The target was a DUF2750 domain-containing protein from Propionibacteriales.

Target sequence: MTVSAAQADAFYREVVEGRTVWTIRDDAGIPAPLDPFSELRAMPFWSREPRARRVVDTVAAYAGFRVDLPITLDVWCERWLPGLERDGLLVGVSWSGARATGYDTTPADMLRNLTARMPDPAGGGSTSA

Starting minibinder sequence: MSEIEEADNYYVNRDAQFALVEAPRLAELPNPEEALERHLRELDALYDAYSKKPDTPESRRGKRSIERGKRLVREELEKVRAQ

Structure prediction before any mutation:
């Protein structure tokens, strides 16, 4: 298993458990840098606030960005992932390291991987009853 | 209004969506110096194009974003060239 695959698996697991994703932004908005391999832009997300905060605190490219945008998992899956798909943006999965790089995936693949790890909808009410 | 308020957050700055932070990604390429130098030339050209626009809040925001991108490229070039 590659480091990127292990990092992606941790992201899926932690997001399903924590029900929240984080991104970062500055006055120009949320970053969506070009992925030079796919030639598509990817917007970064993190499963935990401290992981996003480490990036803004340690990576010069993101100096001055704020970690002030938590997104609930339901909103992320229902609105953000479809919006990213419509706009042709990839999902940057838990970028890390000195240059804040990592695994990028399509919104469709992200949704599929999250759905595969979600518990049944017992908390959703009548569906499981 | 409220039906898309949370979804609209990721679109808040579509016109200035280029928080031009590509330099760290380019530094991961096999030939990062060449990629970074090309990107710097592209940003210079973009800055020149923006400088011909009317002086509006939007064009000023775009120029600031381009200037940030150029600074980041130069910083990455320093790191790559020092290796």
């Amino acid at each position: 298993m590659t480091v990127s695959a292990a990092q992606a698996d941790a992201f899926y697991r932690e997001v399903v458990e924590g029900r929240t994703v984080w991104t970062i932004r500055d006055d120009a908005g949320i970053p969506a840098p070009l992925d030079p391999f796919s030639e598509l832009r990817a917007m970064p997300f993190w499963s935990r606030e401290p992981r996003a905060r480490r990036v803004v605190d340690t990576v010069a490219a993101y100096a001055g960005f704020r970690v002030d945008l938590p997104i609930t998992l339901d909103v992320w899956c229902e609105r953000w992932l479809p919006g990213l798909e419509r706009d042709g943006l990839l999902v940057g999965v838990s970028w890390s390291g000195a240059r804040a790089t990592g695994y990028d995936t399509t919104p469709a693949d992200m949704l599929r991987n999250l759905t595969a790890r979600m518990p049944d909808p017992a908390g959703g009410g009548s569906t499981s009853a | 209004m409220s039906e898309i308020e949370e979804a609209d957050n990721y679109y808040v700055n579509r016109d200035a969506q280029f928080a031009l932070v590509e330099a760290p990604r380019l530094a991961e390429l096999p030939n990062p110096e060449e990629a970074l130098e090309r990107h710097l030339r592209e940003l210079d050209a973009l800055y020149d194009a923006y400088s011909k626009k009317p002086d509006t809040p939007e064009s000023r925001r775009g120029k600031r974003s381009i200037e940030r991108g150029k600074r980041l490229v130069r910083e990455e070039l320093e790191k790559v060239r020092a290796q």

All structures and binding effects described here were predicted by computation, and none was measured in the laboratory.

## Mutant 1: R25H/E75V

Arg25, in the binder's first helix, lay against target Trp95, while Glu75, in the third, had no steady contact. Placed in the starting design, R25H/E75V shifted predicted binding unfavorably. No reliable pose emerged, and the starting sequence remained the working design. Histidine may have been too short to reach the tryptophan, although neither substitution was tested alone.

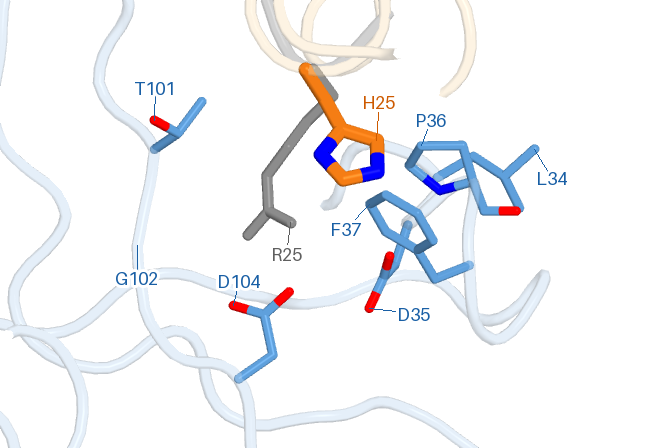
R25H on the earlier design's pose near target Leu34, Pro36 and Thr101, with the old side chain gray, the new one orange and target residues blue. Dashes in these pictures mark polar contacts in a single prediction; the discussion ignores those that don't recur across predictions.

## Mutant 2: E22Q/P24L

In the first helix, Glu22 packed against target Pro33 and Leu34, hydrogen-bonded to the Leu34 backbone and formed a salt bridge with Arg41. Binder Pro24 rested on target Ala61. The pair was predicted to be affinity-reducing and was discarded. Without a dependable pose, the effect of the lost charge could not be separated from that of the bulkier leucine.

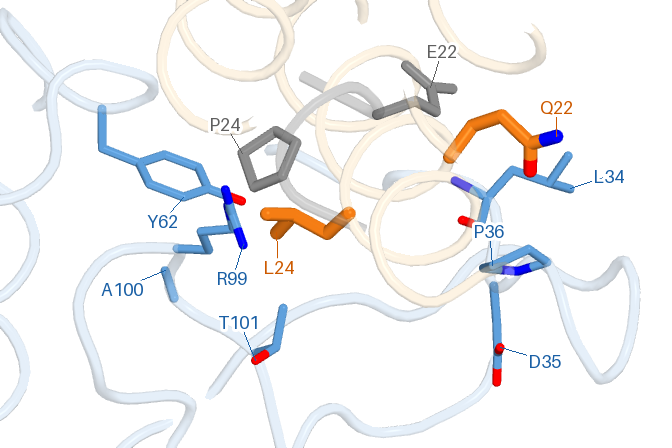
E22Q/P24L on the earlier design's pose, near target Leu34, Tyr62 and Arg99.

## Mutant 3: P24L/E28K

Replacement of Pro24, the contact with target Ala61, was next combined with charge reversal at Glu28, which packed and formed a salt bridge with target Arg99. Predicted affinity went down, and the mutant was set aside. Its placement was uncertain, but lysine would be expected to repel the arginine that glutamate had attracted.

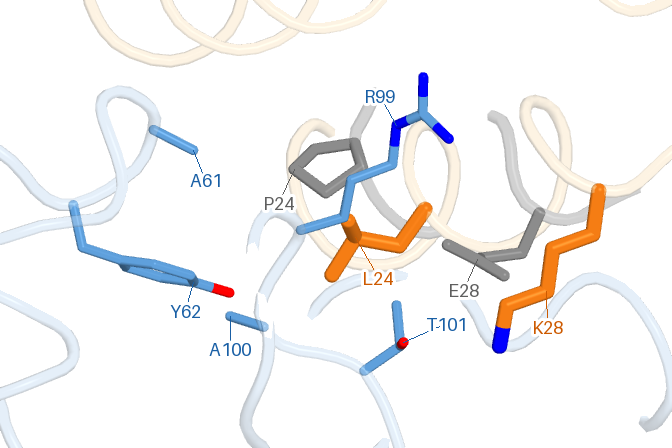
P24L/E28K on the earlier design's pose, near target Ala61, Tyr62 and Arg99.

## Mutant 4: Y10D/L20A/S65A

Tyr10, in the binder's N-terminal loop, covered target Met43, Trp80, Gly83 and Leu84 and hydrogen-bonded to Asp87. Binder Leu20 and Ser65 made no lasting contacts. These substitutions moved modelled binding in an unfavorable direction, yielded no convincing pose and were not kept. Aspartate was probably ill suited to a largely nonpolar patch bordered by another acid.

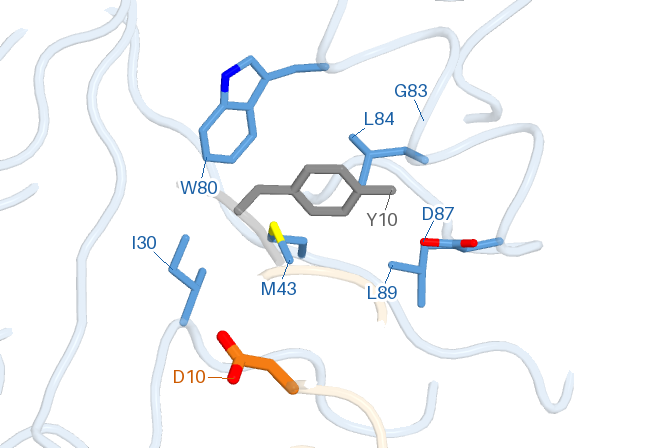
Y10D on the earlier design's pose, near target Met43, Trp80, Leu84 and Asp87.

## Mutant 5: Q17S/L20A/E22Q

Gln17, in the first helix, only grazed target Ala28, Ile30 and Ala32. Binder Leu20 had no steady partner, and Glu22 engaged target Pro33, Leu34 and Arg41. The combination was predicted to be affinity-enhancing and became the working design.

Ser17 hydrogen-bonded to target Asp26 and the Gly29 backbone and packed against Ala28 and Gly29, while Ala20 brushed Ala61. Gln22 gave up the salt bridge but kept its other contacts. A small hydroxyl side chain may have let the helix approach the target loop more closely, though the credit belonged to the group.

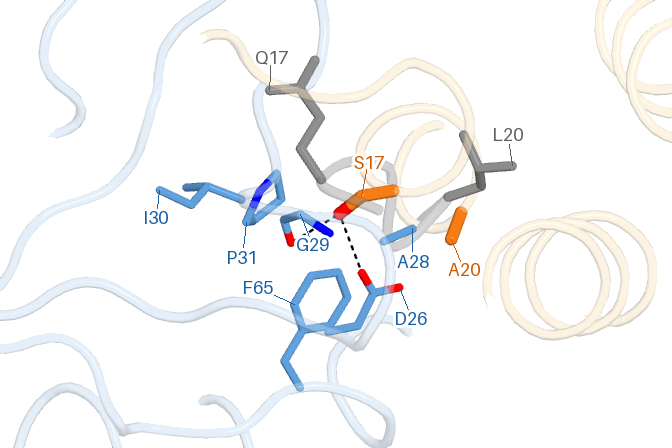
Q17S/L20A, with the old binder laid onto the new pose, near target Asp26, Ala28 and Gly29.

## Mutant 6: Y11N/P30F

Two binder loop residues were replaced: Tyr11, which packed against target Ile30 and Trp80, and Pro30, which lightly touched Phe37. Predicted affinity fell sharply, and the pair was rejected. No pose could be assigned with confidence. Either the lost aromatic packing or the loss of proline's backbone constraint could have contributed.

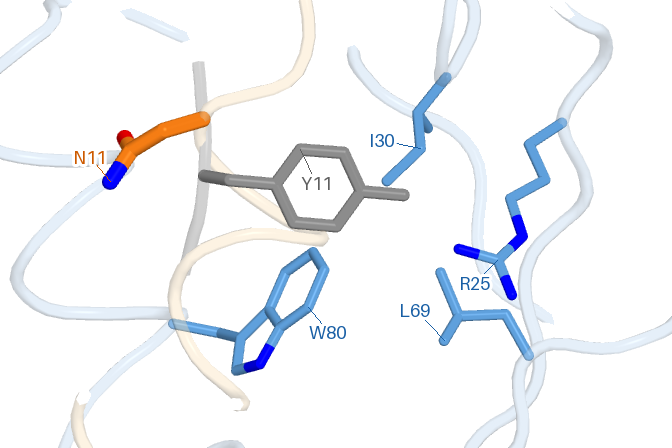
Y11N near target Ile30 and Trp80.

## Mutant 7: S17Q/Q22G

Binder Ser17 was hydrogen-bonded to target Asp26 and Gly29, and Gln22 to the Leu34 backbone. In the working design, S17Q/Q22G shifted predicted binding very unfavorably and was dropped. The complex had no reliable pose. Glutamine may have crowded the target loop, while glycine removed a bonding side chain and could have loosened the helix.

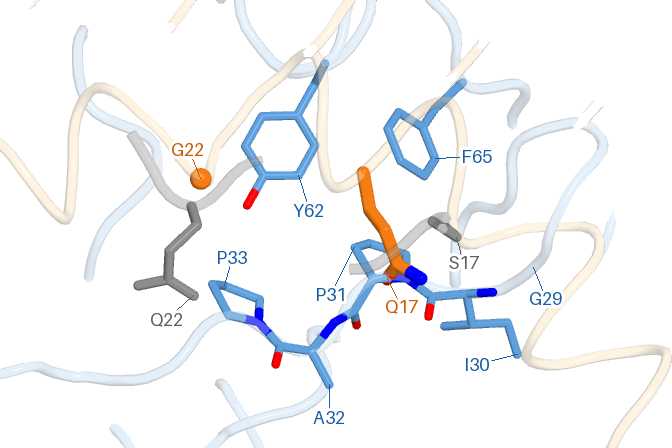
S17Q/Q22G on the earlier design's pose, near target Gly29, Ala32 and Pro33.

## Mutant 8: R14I/P30I

Binder Arg14, in the first helix, and Pro30 made only glancing contact with target Ala28 and Phe37, respectively. The two isoleucines were predicted to be strongly affinity-reducing and were not retained. No credible pose was obtained, and such faint original contacts did not explain so large an effect.

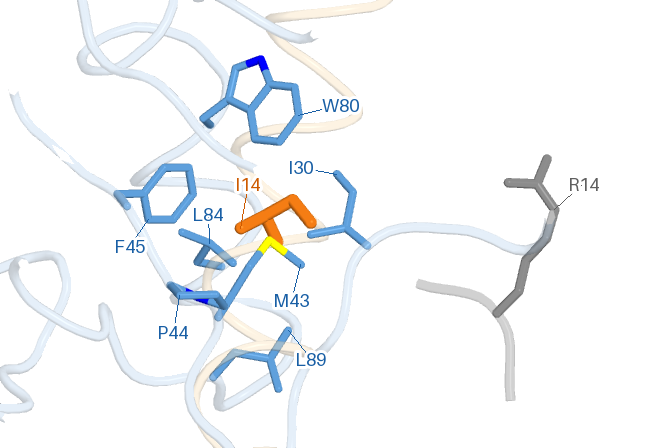
R14I on the earlier design's pose, near target Ile30, Met43 and Trp80.

## Mutant 9: A7L/Y11P

In the N-terminal loop, Ala7 skimmed target Ile71, Val75 and Trp80, while Tyr11 lay on Ile30 and Trp80. Predicted affinity rose, and this mutant became the working design.

The pose shifted. Leu7 packed against target Met43, Gly83 and Leu84, and the backbones of binder Pro11 and Asn13 hydrogen-bonded to that of Ile30. Asn13 also bonded to target Asp26, and Ser17 to the Ala32 backbone. Packing of binder Tyr10, Phe18 and Gln22 on target Asp87, Arg41 and Pro33, respectively, was lost. Leucine plausibly filled the nonpolar patch better, while proline may have shaped the loop for backbone pairing.

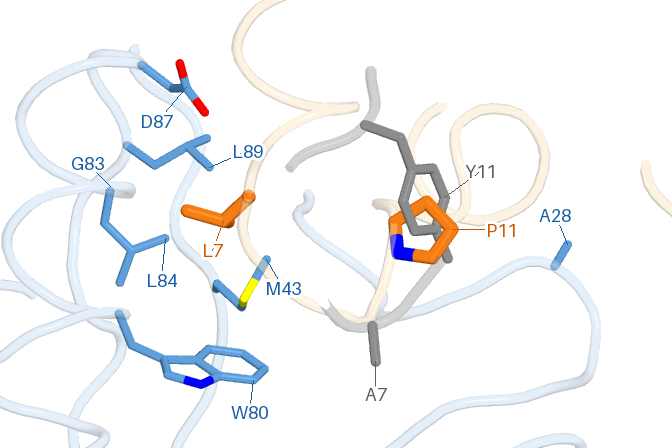
A7L/Y11P, with the old binder laid onto the new pose, near target Met43, Trp80 and Leu84.

## Mutant 10: V12K/A27V

Binder Val12, in the same loop, lightly touched target Ala28, Gly29, Ile30, Ala32 and Met43. Ala27, in the first helix, packed against target Arg99. The substitutions shifted computed binding markedly for the worse and were discarded. No trustworthy pose resulted; lysine may have been a poor fit for its nonpolar surroundings, and valine is less favorable in a helix than alanine.

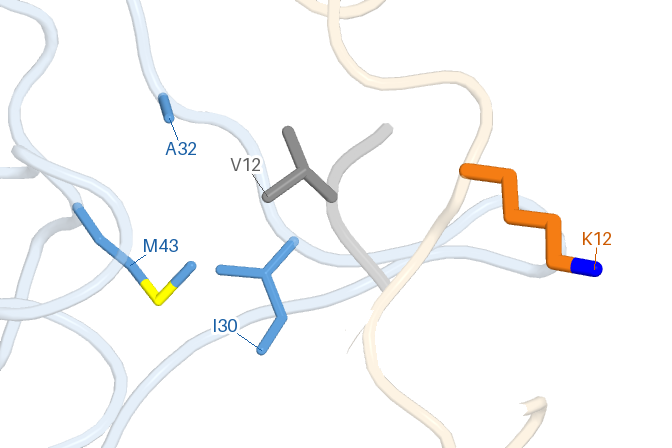
V12K on the earlier design's pose, near target Ile30, Ala32 and Met43.

## Mutant 11: L7A/N13W/R25K

Binder Leu7 covered target Met43, Gly83 and Leu84, and Asn13 bonded to Asp26 and Ile30. Arg25 packed against target Pro33, Trp95 and Thr101 and hydrogen-bonded to the backbone of Arg99 and Ala100. This set was predicted to be severely affinity-reducing and was rejected.

In an altered pose, Ala7 traded the packing for a backbone hydrogen bond to target Trp80, and Trp13 merely grazed Ala28 and Ile30. Lys25 still touched Pro33 and Trp95 but lacked arginine's hydrogen bonds. Binder Pro11 and Ser17 lost their bonds to the target backbone, and Glu28 its salt bridge. The damage was probably cumulative.

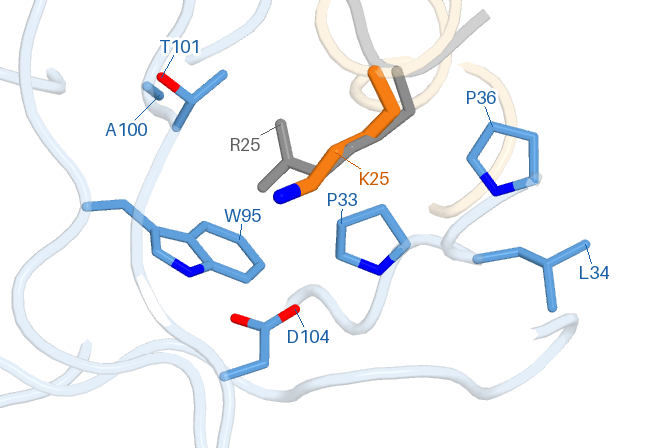
R25K near target Pro33, Trp95, Ala100 and Thr101.

## Mutant 12: D8E/L72W

Asp8, in the N-terminal loop, was at the fringe of target Arg79, and Leu72, in the third helix, rested on Ala60 and Ala61. Predicted affinity dropped steeply, leaving the working design unchanged. Glu8 found no steady partner. Trp72 touched the same alanines, but the pose moved, breaking the Pro11 bond to target Ile30 and the Asn13 bond to Asp26. The large indole may have displaced the binder.

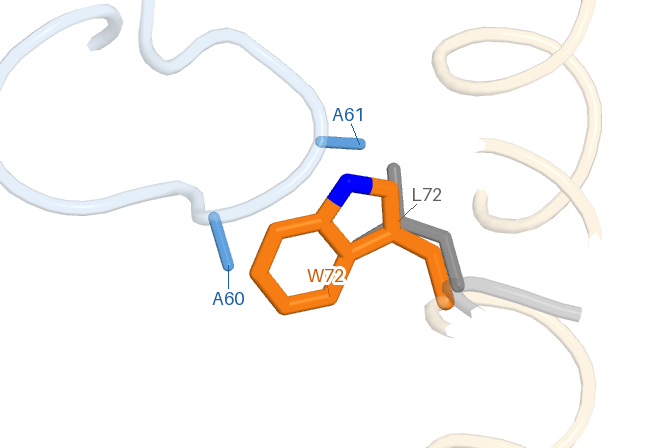
L72W beside target Ala60 and Ala61.

## Mutant 13: Y10Q/Q22M

Binder Tyr10 packed against target Trp80, and Gln22 both packed against Leu34 and bonded to its backbone. Together, the substitutions shifted predicted binding very unfavorably and were not carried forward. The pose was indeterminate. Glutamine, like aspartate earlier, lacked an aromatic ring, and methionine could not replace the amide as a hydrogen-bond donor.

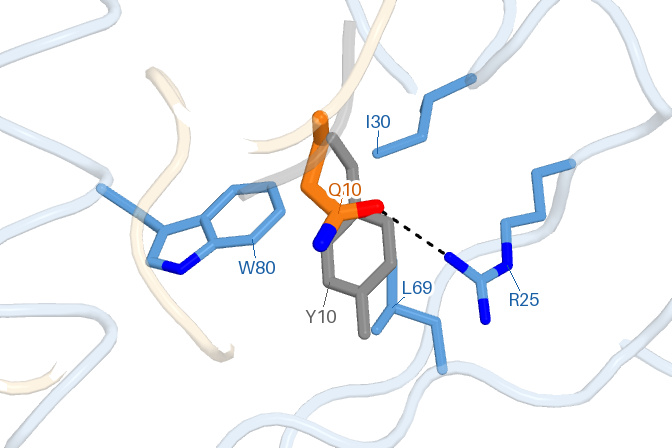
Y10Q near target Ile30 and Trp80.

## Mutant 14: S65A/V80A

Both positions lay in the binder's third helix, where Ser65 had no stable contact and Val80 just reached target Arg99. The pair was predicted to be affinity-enhancing and became the working design. Neither alanine contacted the target steadily, and binder Arg25 lost its packing on Thr101, so the contacts did not account for the gain. Alanine's preference for helices may have stabilized the binder.

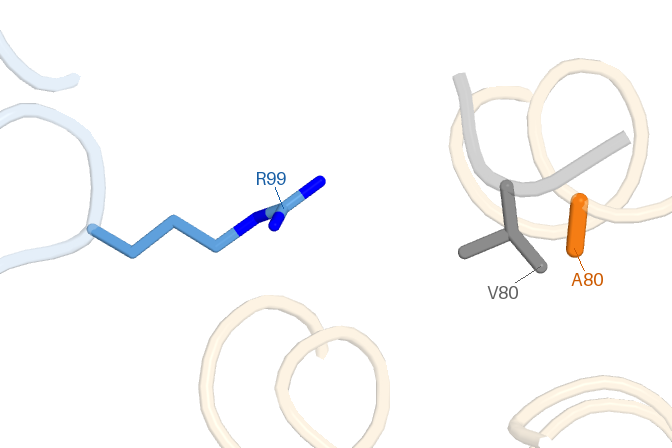
V80A near target Arg99.

## Mutant 15: P24L/E28K/R61D

Binder Pro24 lay against target Ala61 and Arg99, while Glu28 packed on Arg99 and Thr101 and formed the Arg99 salt bridge. Arg61, in the third helix, had no steady contact. Computed affinity was much lower, and the mutant was discarded.

Leu24 kept proline's partners, but Lys28 turned to target Asp35 and Phe37, and Asp61 sat near the like-charged target Asp27. Binder Arg14 approached target Arg41, and Tyr10 lost its bonds to the Gly83 and Leu84 backbone. The new Lys28–Asp35 salt bridge apparently did not offset these losses and repulsions.

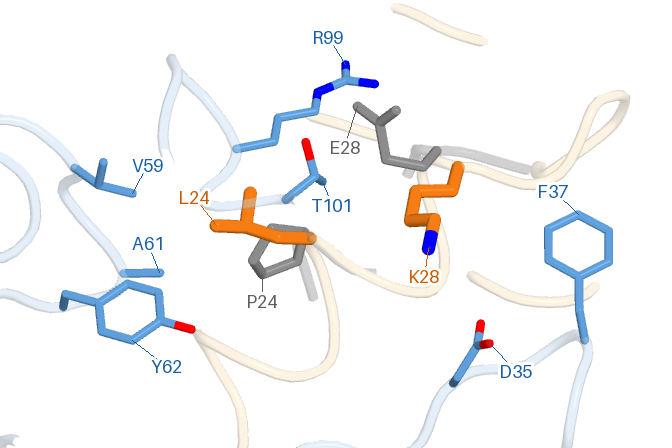
P24L/E28K near target Asp35, Phe37, Ala61 and Arg99.

## Mutant 16: E6Y/S17L

Glu6, in the N-terminal loop, formed a salt bridge with target Arg79, and Ser17 packed against Ala32 and bonded to its backbone. The substitutions moved predicted binding strongly in the unfavorable direction and were rejected.

In a shifted pose, Tyr6 covered target Trp80, Gly83, Leu84 and Asp87, while Tyr10 lost its Met43 packing and its bonds to the target backbone. Leu17 touched Ala28 without a hydrogen bond. The tyrosines may have competed for the same patch.

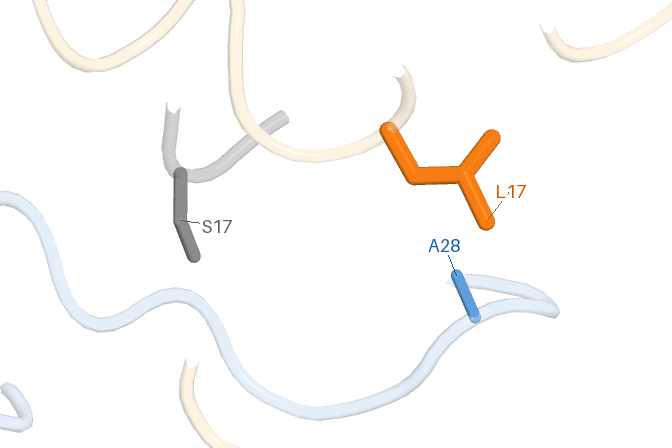
S17L, with the old binder laid onto the new pose, beside target Ala28.

## Mutant 17: A27Y/R68Q

Binder Ala27 packed against target Arg99, and Arg68, in the third helix, brushed Ala60, Ala61 and Ala63. The pair was predicted to be strongly affinity-reducing and was not kept. Tyr27 still met Arg99, but Gln68 had no steady contact. The pose changed, separating Ser17 from target Ala32 and breaking the Tyr10 bond to Leu84. As with valine, added bulk at position 27 may have been poorly accommodated.

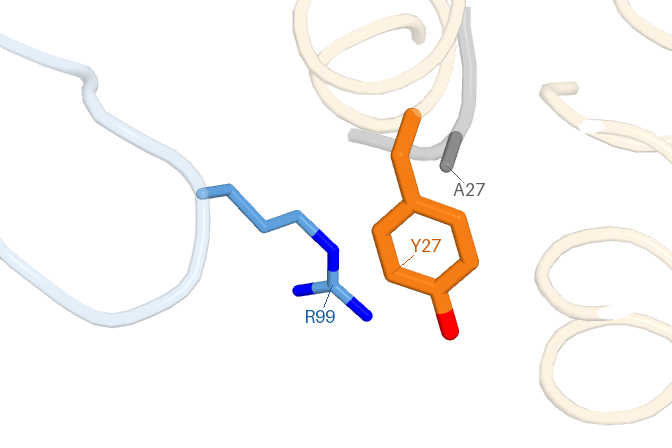
A27Y beside target Arg99.

## Mutant 18: I4E/P24L

Ile4, near the binder's N-terminus, had no steady partner, and Pro24 lay against target Ala61 and Arg99. Predicted affinity declined sharply, and the working design stood. Glu4 only grazed target Arg79, and Leu24 retained proline's contacts. However, binder Ser17 moved from Ala32 to Asp26, Ala27 left Arg99, and Arg14 neared the like-charged Arg41. Every mutant containing P24L fared worse, suggesting that proline helped position the helix, although the substitution was never isolated.

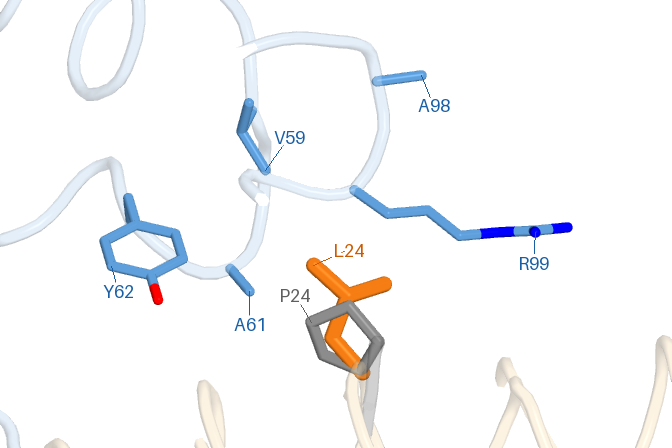
P24L near target Ala61, Tyr62 and Arg99.

## What the predictions favored

The best design was mutant 14, which carried A7L/Y11P/Q17S/L20A/E22Q/S65A/V80A. It was predicted to bind far better than the starting design, with a confidently modelled interface.

Final sequence: MSEIEELDNYPVNRDASFAAVQAPRLAELPNPEEALERHLRELDALYDAYSKKPDTPESRRGKRAIERGKRLVREELEKARAQ

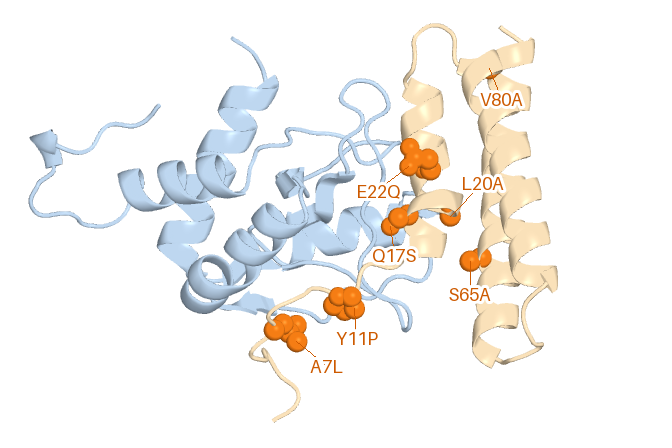
The final complex, with the target pale blue, the binder pale orange and side chains that differ from the start shown as orange spheres.

Because substitutions were always made in groups, preferences at individual positions remained inferences. For the target patch of Met43, Trp80, Gly83 and Leu84, the predictions favored an aromatic residue at binder position 10, supported by Leu7, which lay against Trp80 in the final model. Acids at positions 6 and 8 paired with nearby target Arg79. The target loop from Asp26 to Leu34 was best matched by hydrogen bonding, through the backbone of Pro11 and through Asn13, a small Ser17 and Gln22.

Further along the binder, nonpolar Val21 covered target Pro31, Pro33, Tyr62 and Phe65, Leu29 and Pro30 met Phe37, and Leu72 rested on Ala61. The region around target Arg99 favored compact Pro24 and Ala27, an arginine at position 25 to reach Trp95 and the target backbone, and acids at positions 28 and 76. Alanines at 20, 65 and 80 accompanied gains despite little or no contact.

The predictions disfavored designs that lost the ring at position 10, enlarged positions 13, 17, 24, 27 or 72, replaced Pro30 or reversed the charge at 28. New contacts were not enough when the existing hydrogen bonds to the target backbone were lost.